# A nanobody against the helical face of a putative quinol monooxygenase

A glutamate sits in the middle of a helical patch on this putative quinol monooxygenase from Marinomonas, with an arginine one turn away and an isoleucine one turn in the other direction. This was the site for a series of nanobody designs. All structures and outcomes here were computed, and none was measured.

Target sequence: MFAAKEVFKERDIEIGSGSDGTASAGLPSQFDKGYFITAELRITDPNRVEETKARFKELCAITREEAGCTLFELHEFEEEPTKLMLWERFDSEEAFHFHHNAPYTIALKDKGLTEIVSIHQSDMV

Starting nanobody: EVQLVESGGGLVQAGGSLRLSCVASGITSGLDWMAWYRQPPGNERDWVATIIGDSTYYADSVKGRFTVSRDNAKNTLYLQMNSLEPEDTATYYCWDWDRGIWGQGTLVTVSS

Backbone model:
Amino acid sequence: MFAAKEVFKERDIEIGSGSDGTASAGLPSQFDKGYFITAELRITDPNRVEETKARFKELCAITREEAGCTLFELHEFEEEPTKLMLWERFDSEEAFHFHHNAPYTIALKDKGLTEIVSIHQSDMV
Amino acid sequence: EVQLVESGGGLVQAGGSLRLSCVASGITSGLDWMAWYRQPPGNERDWVATIIGDSTYYADSVKGRFTVSRDNAKNTLYLQMNSLEPEDTATYYCWDWDRGIWGQGTLVTVSS
């Protein structure tokens, strides 16, 4: 279960208000801006850093196989071993909800290996 | 204690097929989230395929060629590998996601 906490304004992670960056009808669909999520996570047990990373890396690999997922990357920080960053792009809000309702996503959340430090839905300019 | 033991690796010519098995012992509640990984010589361990419940997931490089399956009556995970290519050469590992344990690996060598 994700609880949204934002710097600017709370955005419901389950129903984010994505950008309606309506492009001109004359442009090809490659100008699809997508549904972007950035999440900072903290690993709750410093003794389980490598296990936690391994489990999240498998989730990332599975998530990238979802038809509507175009970016799902886990980043670590050299001098902050318990800090992780997820970079996510989905084709639509529906694709985002598909991922968050997926059994593997729920299973990872239920492990309680991380807590959300911040999470933001954003739009490409 | 739970142990995973892979078998079925070997030498095969390109275009050939192999079936890998991973037998779990010491299990009381069955297998669920299971995966295959592989480590090519001199490289990091790469994800190959995952099965969770009845759903299967594959890396792009193996889609359409490999099939993961599980038989909980036998506590066994399988990987059917068809249309093998030299790039599939690696040690293949079984992974139990819930328990956080790896098997010892089985070597697959695909010759051209």

Residues are numbered sequentially along each chain, with no antibody numbering scheme. In the starting model, the target's glutamate, E58, made hydrogen bonds with the binder's W33, Y37, T50 and W95. The starting nanobody served as the current lead until a design improved on it.

## The CDR loops around I62, Y104 and K111

The first design combined Y57H in CDR2 with G100N in CDR3, and the modelled interaction got weaker. The binder's Y57 had rested against the target's I62 and Y104, but the smaller histidine reached only I62. N100 picked up the target's E51, while W95 lost its hydrogen bond to E58. The losses apparently outweighed the gains.

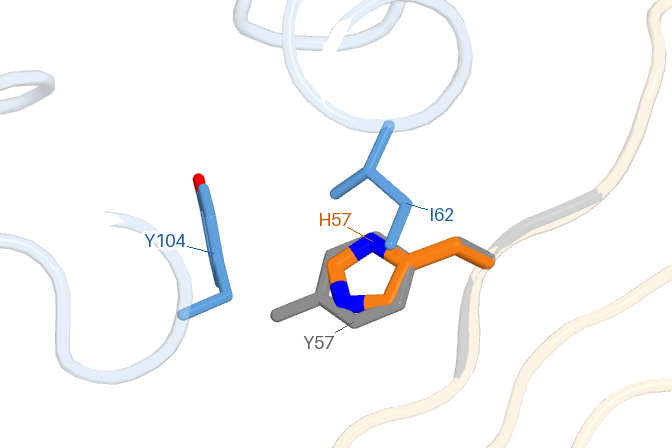
Y57H beside the target's I62 and Y104, with the old side chain in gray, the new one in orange and target residues in blue. Each close-up shows one of several predicted models, with close polar atoms joined by dashes; the text follows the consensus of the predictions, so the two can differ.

Pairing I52A in CDR2 with D98M in CDR3 made the modelled interaction much weaker, leaving no reliable pose. I52 had leaned on the target's Y104, and D98 had made a backbone hydrogen bond with K111. Shortening the first or removing the charge of the second could have been responsible.

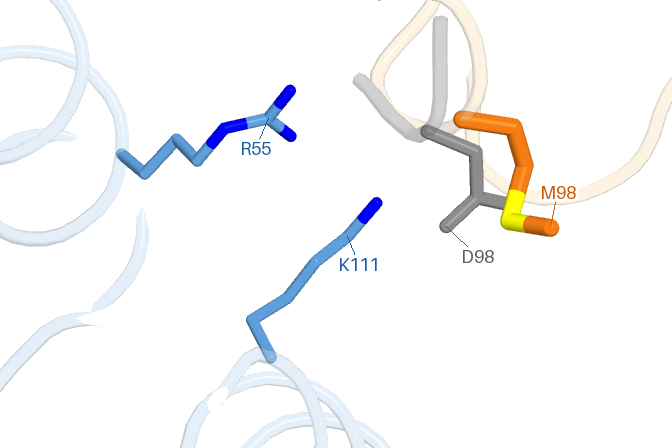
D98M laid onto the earlier pose, near the target's R55 and K111.

With A35G in CDR1 and D98T, the predicted interaction again weakened sharply, and the binder's placement became uncertain. A35 had only grazed the target's E58. Glycine may have loosened the strand, or threonine may have suited the nearby K111 less well than aspartate.

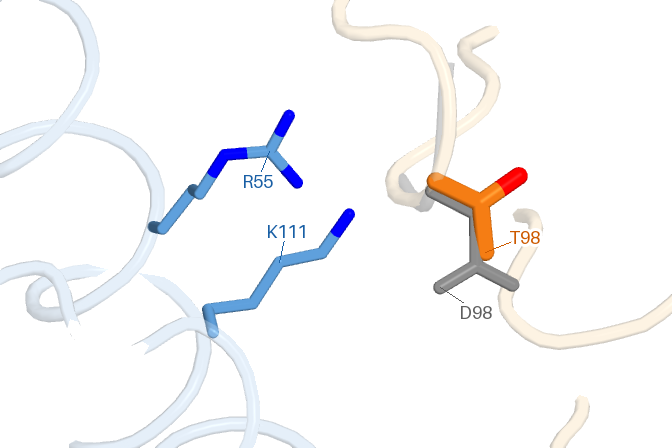
D98T on the earlier pose, with the target's R55 and K111.

W33A in CDR1 plus D98E also gave a far weaker modelled interaction, with no dependable complex. W33 had hydrogen-bonded to the target's E58 while covering I62, Y104 and A107, which alanine is too small to do. Glutamate kept the charge at position 98, so suspicion fell on the missing tryptophan, although neither mutation was tried alone.

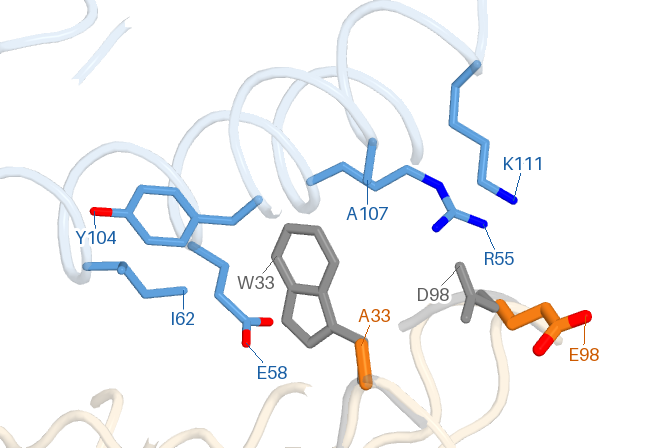
W33A and D98E on the earlier pose, among the target's R55, E58, I62, Y104, A107 and K111.

Two CDR3 mutations, W97D and R99D, left the modelled interaction about the same, and the current lead stayed. W97 had packed against the target's R55, E58, L108 and K111, whereas D97 formed salt bridges with R55 and K111. Position 99 lost its faint contact with R55. The binder shifted, gaining a salt bridge from its framework D46 to the target's K57 but losing packing on I62 and Y104. Charge pairing seemed to compensate for lost hydrophobic contact.

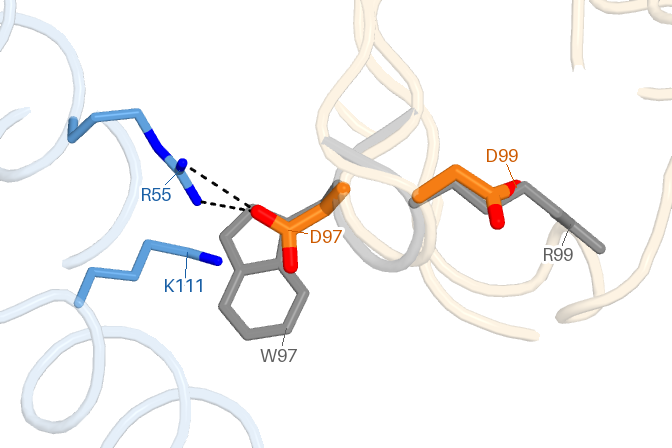
W97D and R99D near the target's R55 and K111, with the old binder laid onto the new pose.

Y57R with D98S weakened the modelled interaction greatly, and no trustworthy pose emerged. A flexible, charged arginine was plausibly a poor substitute for the ring against the target's I62 and Y104, though serine also removed the negative charge near K111.

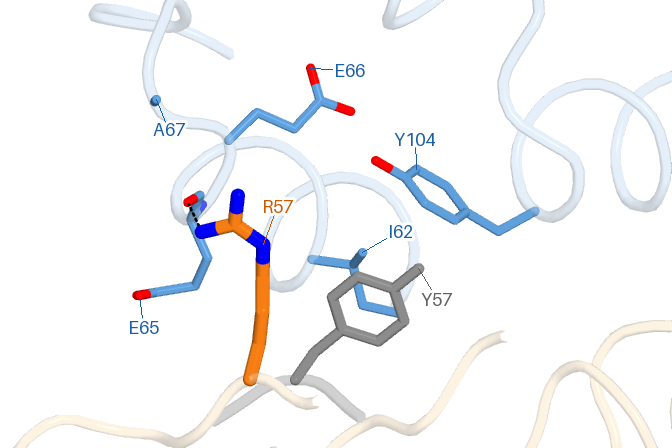
Y57R with the target's I62, E65, E66, A67 and Y104.

The next design paired Y57R with G100A, and the predicted interaction was again much weaker, its geometry unresolved. D98 was intact this time, and G100 had only brushed the target's R55. That pointed toward the arginine, although replacing a glycine can also strain a loop.

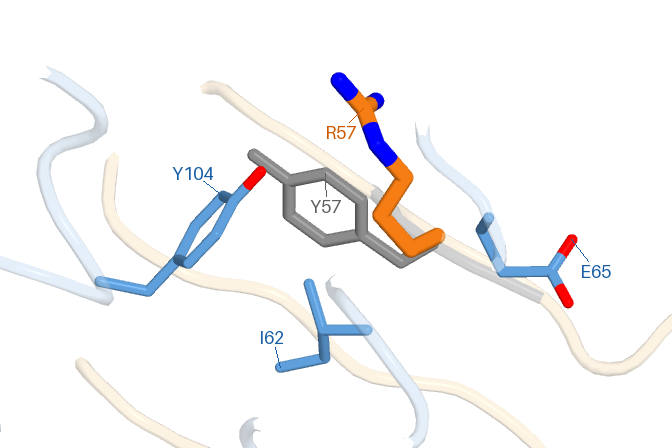
Y57R laid onto the earlier pose, beside the target's I62, E65 and Y104.

For W33A with R99W, the modelled interaction was far weaker and the binder found no settled position. R99 had contributed little direct contact, so losing W33's hydrogen bond and broad packing surface was the likelier cause.

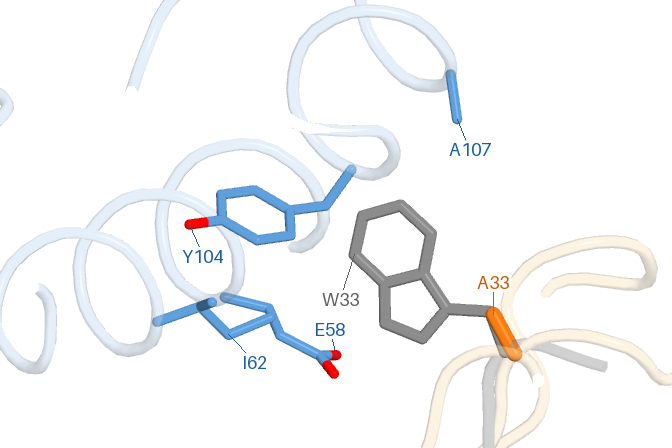
W33A on the earlier pose, facing the target's E58, I62, Y104 and A107.

## The surface around R55 and E58

I52L in CDR2 and W95D in CDR3 made the modelled interaction stronger, and this design became the current lead. Leucine reached the target's I62 as well as Y104. D95 gave up the tryptophan's hydrogen bond to E58 for a salt bridge with R55, a natural partner for an acid. The binder also shifted, bringing its framework E44 against the target's E50 and pairing D46 with K57, while Y57 left Y104. Either mutation, or the shift itself, may have supplied the gain.

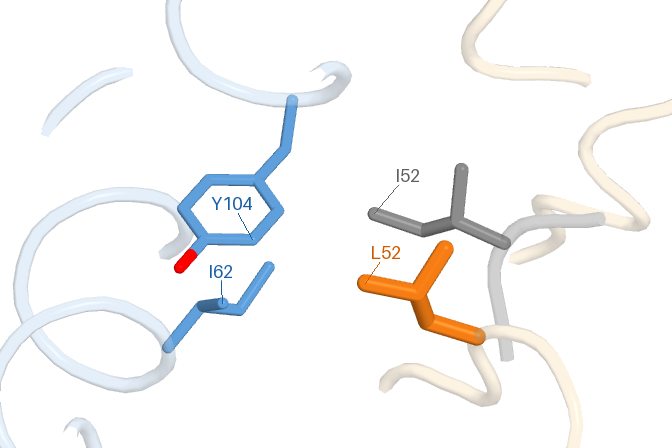
I52L beside the target's I62 and Y104.

On that background, L52N, Y57M and G100Q made the predicted interaction much weaker, with no credible pose. L52 had packed on the target's I62 and Y104, Y57 on I62 and E65, and G100 had skimmed R55 and K111. A polar asparagine and the loss of a ring probably suited the hydrophobic patch poorly.

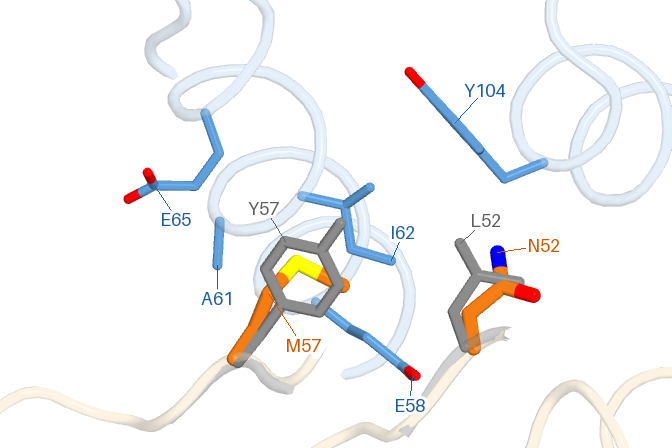
Y57M and L52N on the earlier pose, with the target's E58, A61, I62, E65 and Y104.

A35R together with W97S strengthened the modelled interaction, and both were carried forward. Where alanine had hardly reached the target's E58, arginine packed against it and formed a salt bridge. S97 kept none of the tryptophan's contacts with E58, A107, L108 and K111. The pose moved, breaking the D95 salt bridge to R55 and Y37's hydrogen bond to E58. The new charge pair may have outweighed these losses, even with R35 close to the target's positive R55.

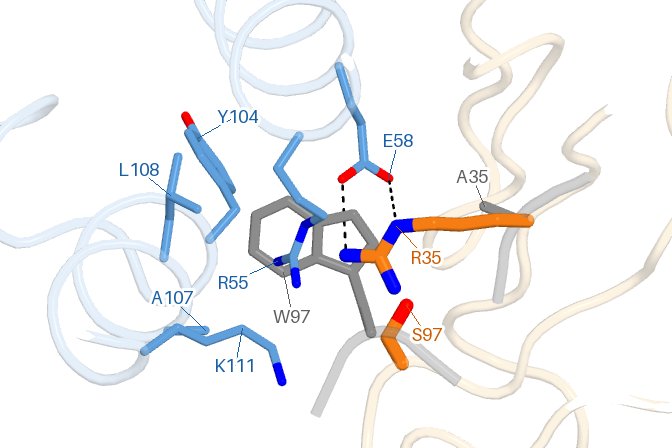
W97S and A35R among the target's R55, E58, Y104, A107, L108 and K111.

Adding S29P in CDR1 with R99K and G100W in CDR3 made the modelled interaction stronger again, giving a new current lead. Position 29 stayed clear of the target, and K99 only grazed R55. W100 lay across the target's E51, A54 and R55, where glycine had made no steady contact. D98 also gained a backbone hydrogen bond with R55 and a salt bridge to K111. The broad indole ring was the most visible explanation, but it was not tested separately.

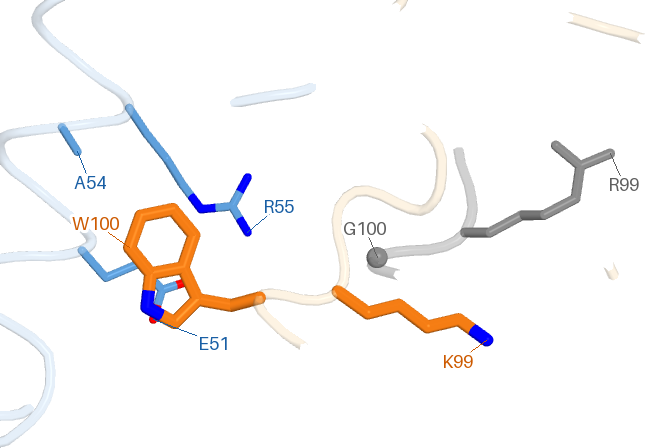
G100W and R99K near the target's E51, A54 and R55, with the old binder laid onto the new pose.

## The flanks of the site, from E51 to E65

L52N, Y57R and D98H together left the modelled interaction far weaker and the pose undetermined. In the current lead, L52 made little contact, but Y57 covered the target's A61, I62 and E65, and D98 formed salt bridges with R55 and K111. Histidine could not supply that negative charge.

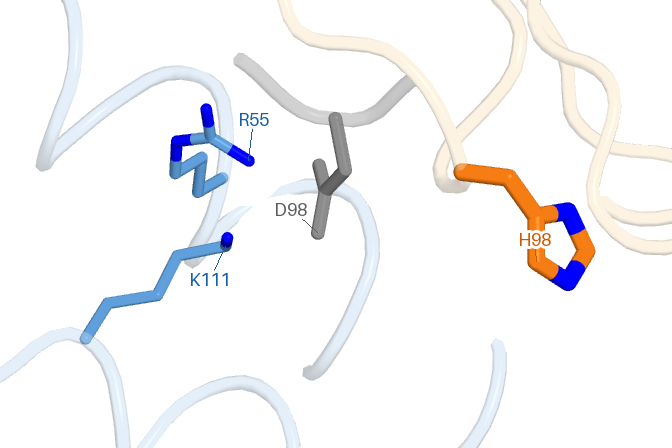
D98H laid onto the earlier pose, near the target's R55 and K111.

A design with W33Y and W100H had a much weaker predicted interaction and could not be placed with confidence. W33 had bonded to the target's E58 and packed on Y104 and A107, while W100 had covered E51, A54 and R55. Both replacements were aromatic, suggesting that ring size or shape mattered in at least one position.

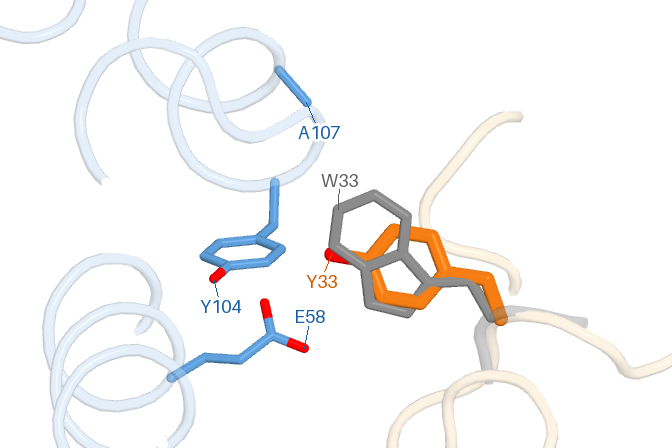
W33Y on the earlier pose, with the target's E58, Y104 and A107.

With T50R in CDR2 and W100N, the modelled interaction weakened steeply, yielding no convincing complex. T50 had hydrogen-bonded to the target's E58. Arginine offered an opposite charge but may have crowded a spot already served by R35, and asparagine lacked the area of W100.

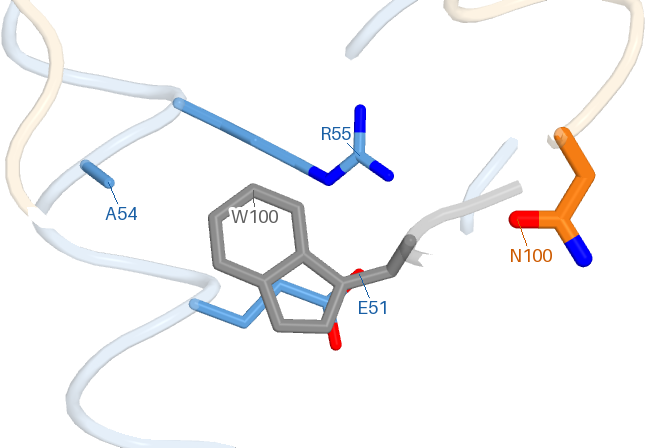
W100N on the earlier pose, over the target's E51, A54 and R55.

Y57L plus D98G likewise made the modelled interaction much weaker, without a reliable pose. Leucine kept hydrophobic character but lacked the flat ring that had rested on the target's A61, I62 and E65. Glycine removed the acid that had paired with R55 and K111.

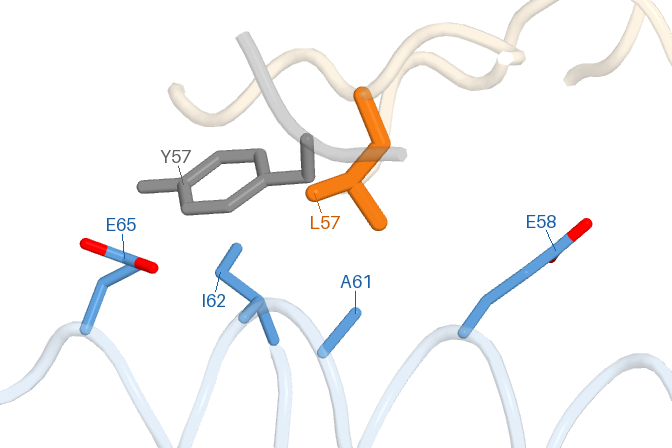
Y57L beside the target's E58, A61, I62 and E65.

R35N with Y57F gave a far weaker modelled interaction. N35 offered the target's E58 a hydrogen bond in place of a salt bridge, and F57 packed on I62 and Y104, leaving A61 and E65. As the binder shifted, W33 lost its bond to E58, and D95 regained R55 but came close to the like-charged E58. Poorer charge matching around E58 probably contributed.

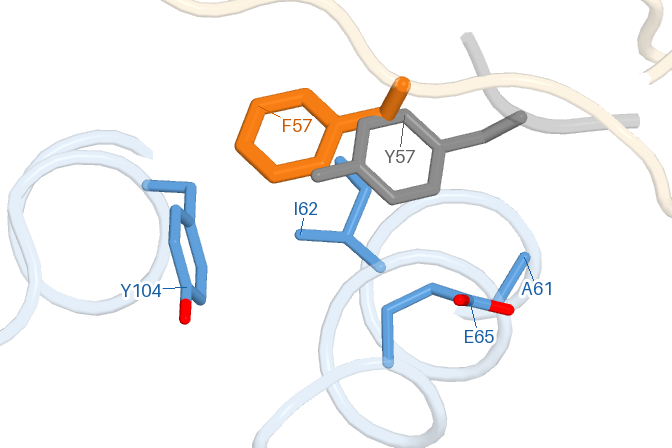
Y57F with the target's A61, I62, E65 and Y104.

## The interface as a whole

The best design carried S29P, A35R, I52L, W95D, W97S, R99K and G100W. Its modelled interaction was far stronger than that of the starting nanobody, and its interface was predicted with confidence.

Final nanobody: EVQLVESGGGLVQAGGSLRLSCVASGITPGLDWMRWYRQPPGNERDWVATILGDSTYYADSVKGRFTVSRDNAKNTLYLQMNSLEPEDTATYYCDDSDKWIWGQGTLVTVSS

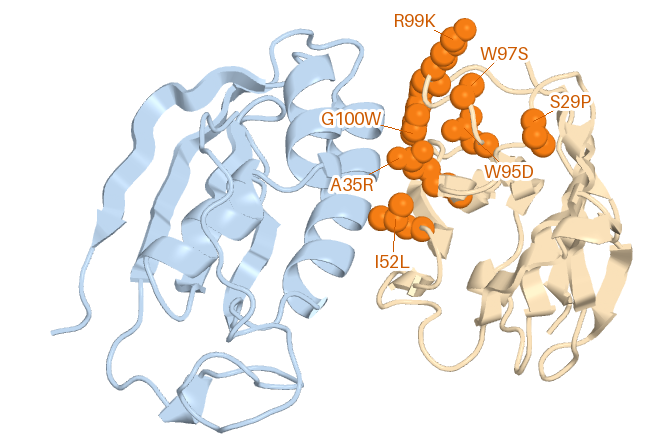
The final complex, with the target in pale blue, the binder in pale orange and side chains that differ from the start as orange spheres.

The predictions favored surrounding the target's E58 with a positive charge at binder position 35 and hydrogen bond donors at W33 and T50. They favored acids facing the target's basic residues, with D98 against R55 and K111 and the framework D46 against K57. Broad aromatic side chains covered the helices: W33 on Y104 and A107, W47 on the stretch from A54 to A61, Y57 on A61, I62 and E65, and W100 on E51, A54 and R55. Tryptophans at 95 and 97 were dispensable in the combinations tried.

The predictions disfavored every design that replaced W33, Y57 or D98, and those that replaced R35 or W100 once they were in place. Designs with a small or polar residue at 52, or arginine at 50, also fared poorly. Because mutations always came in groups, these are patterns to follow with caution when judging any single position.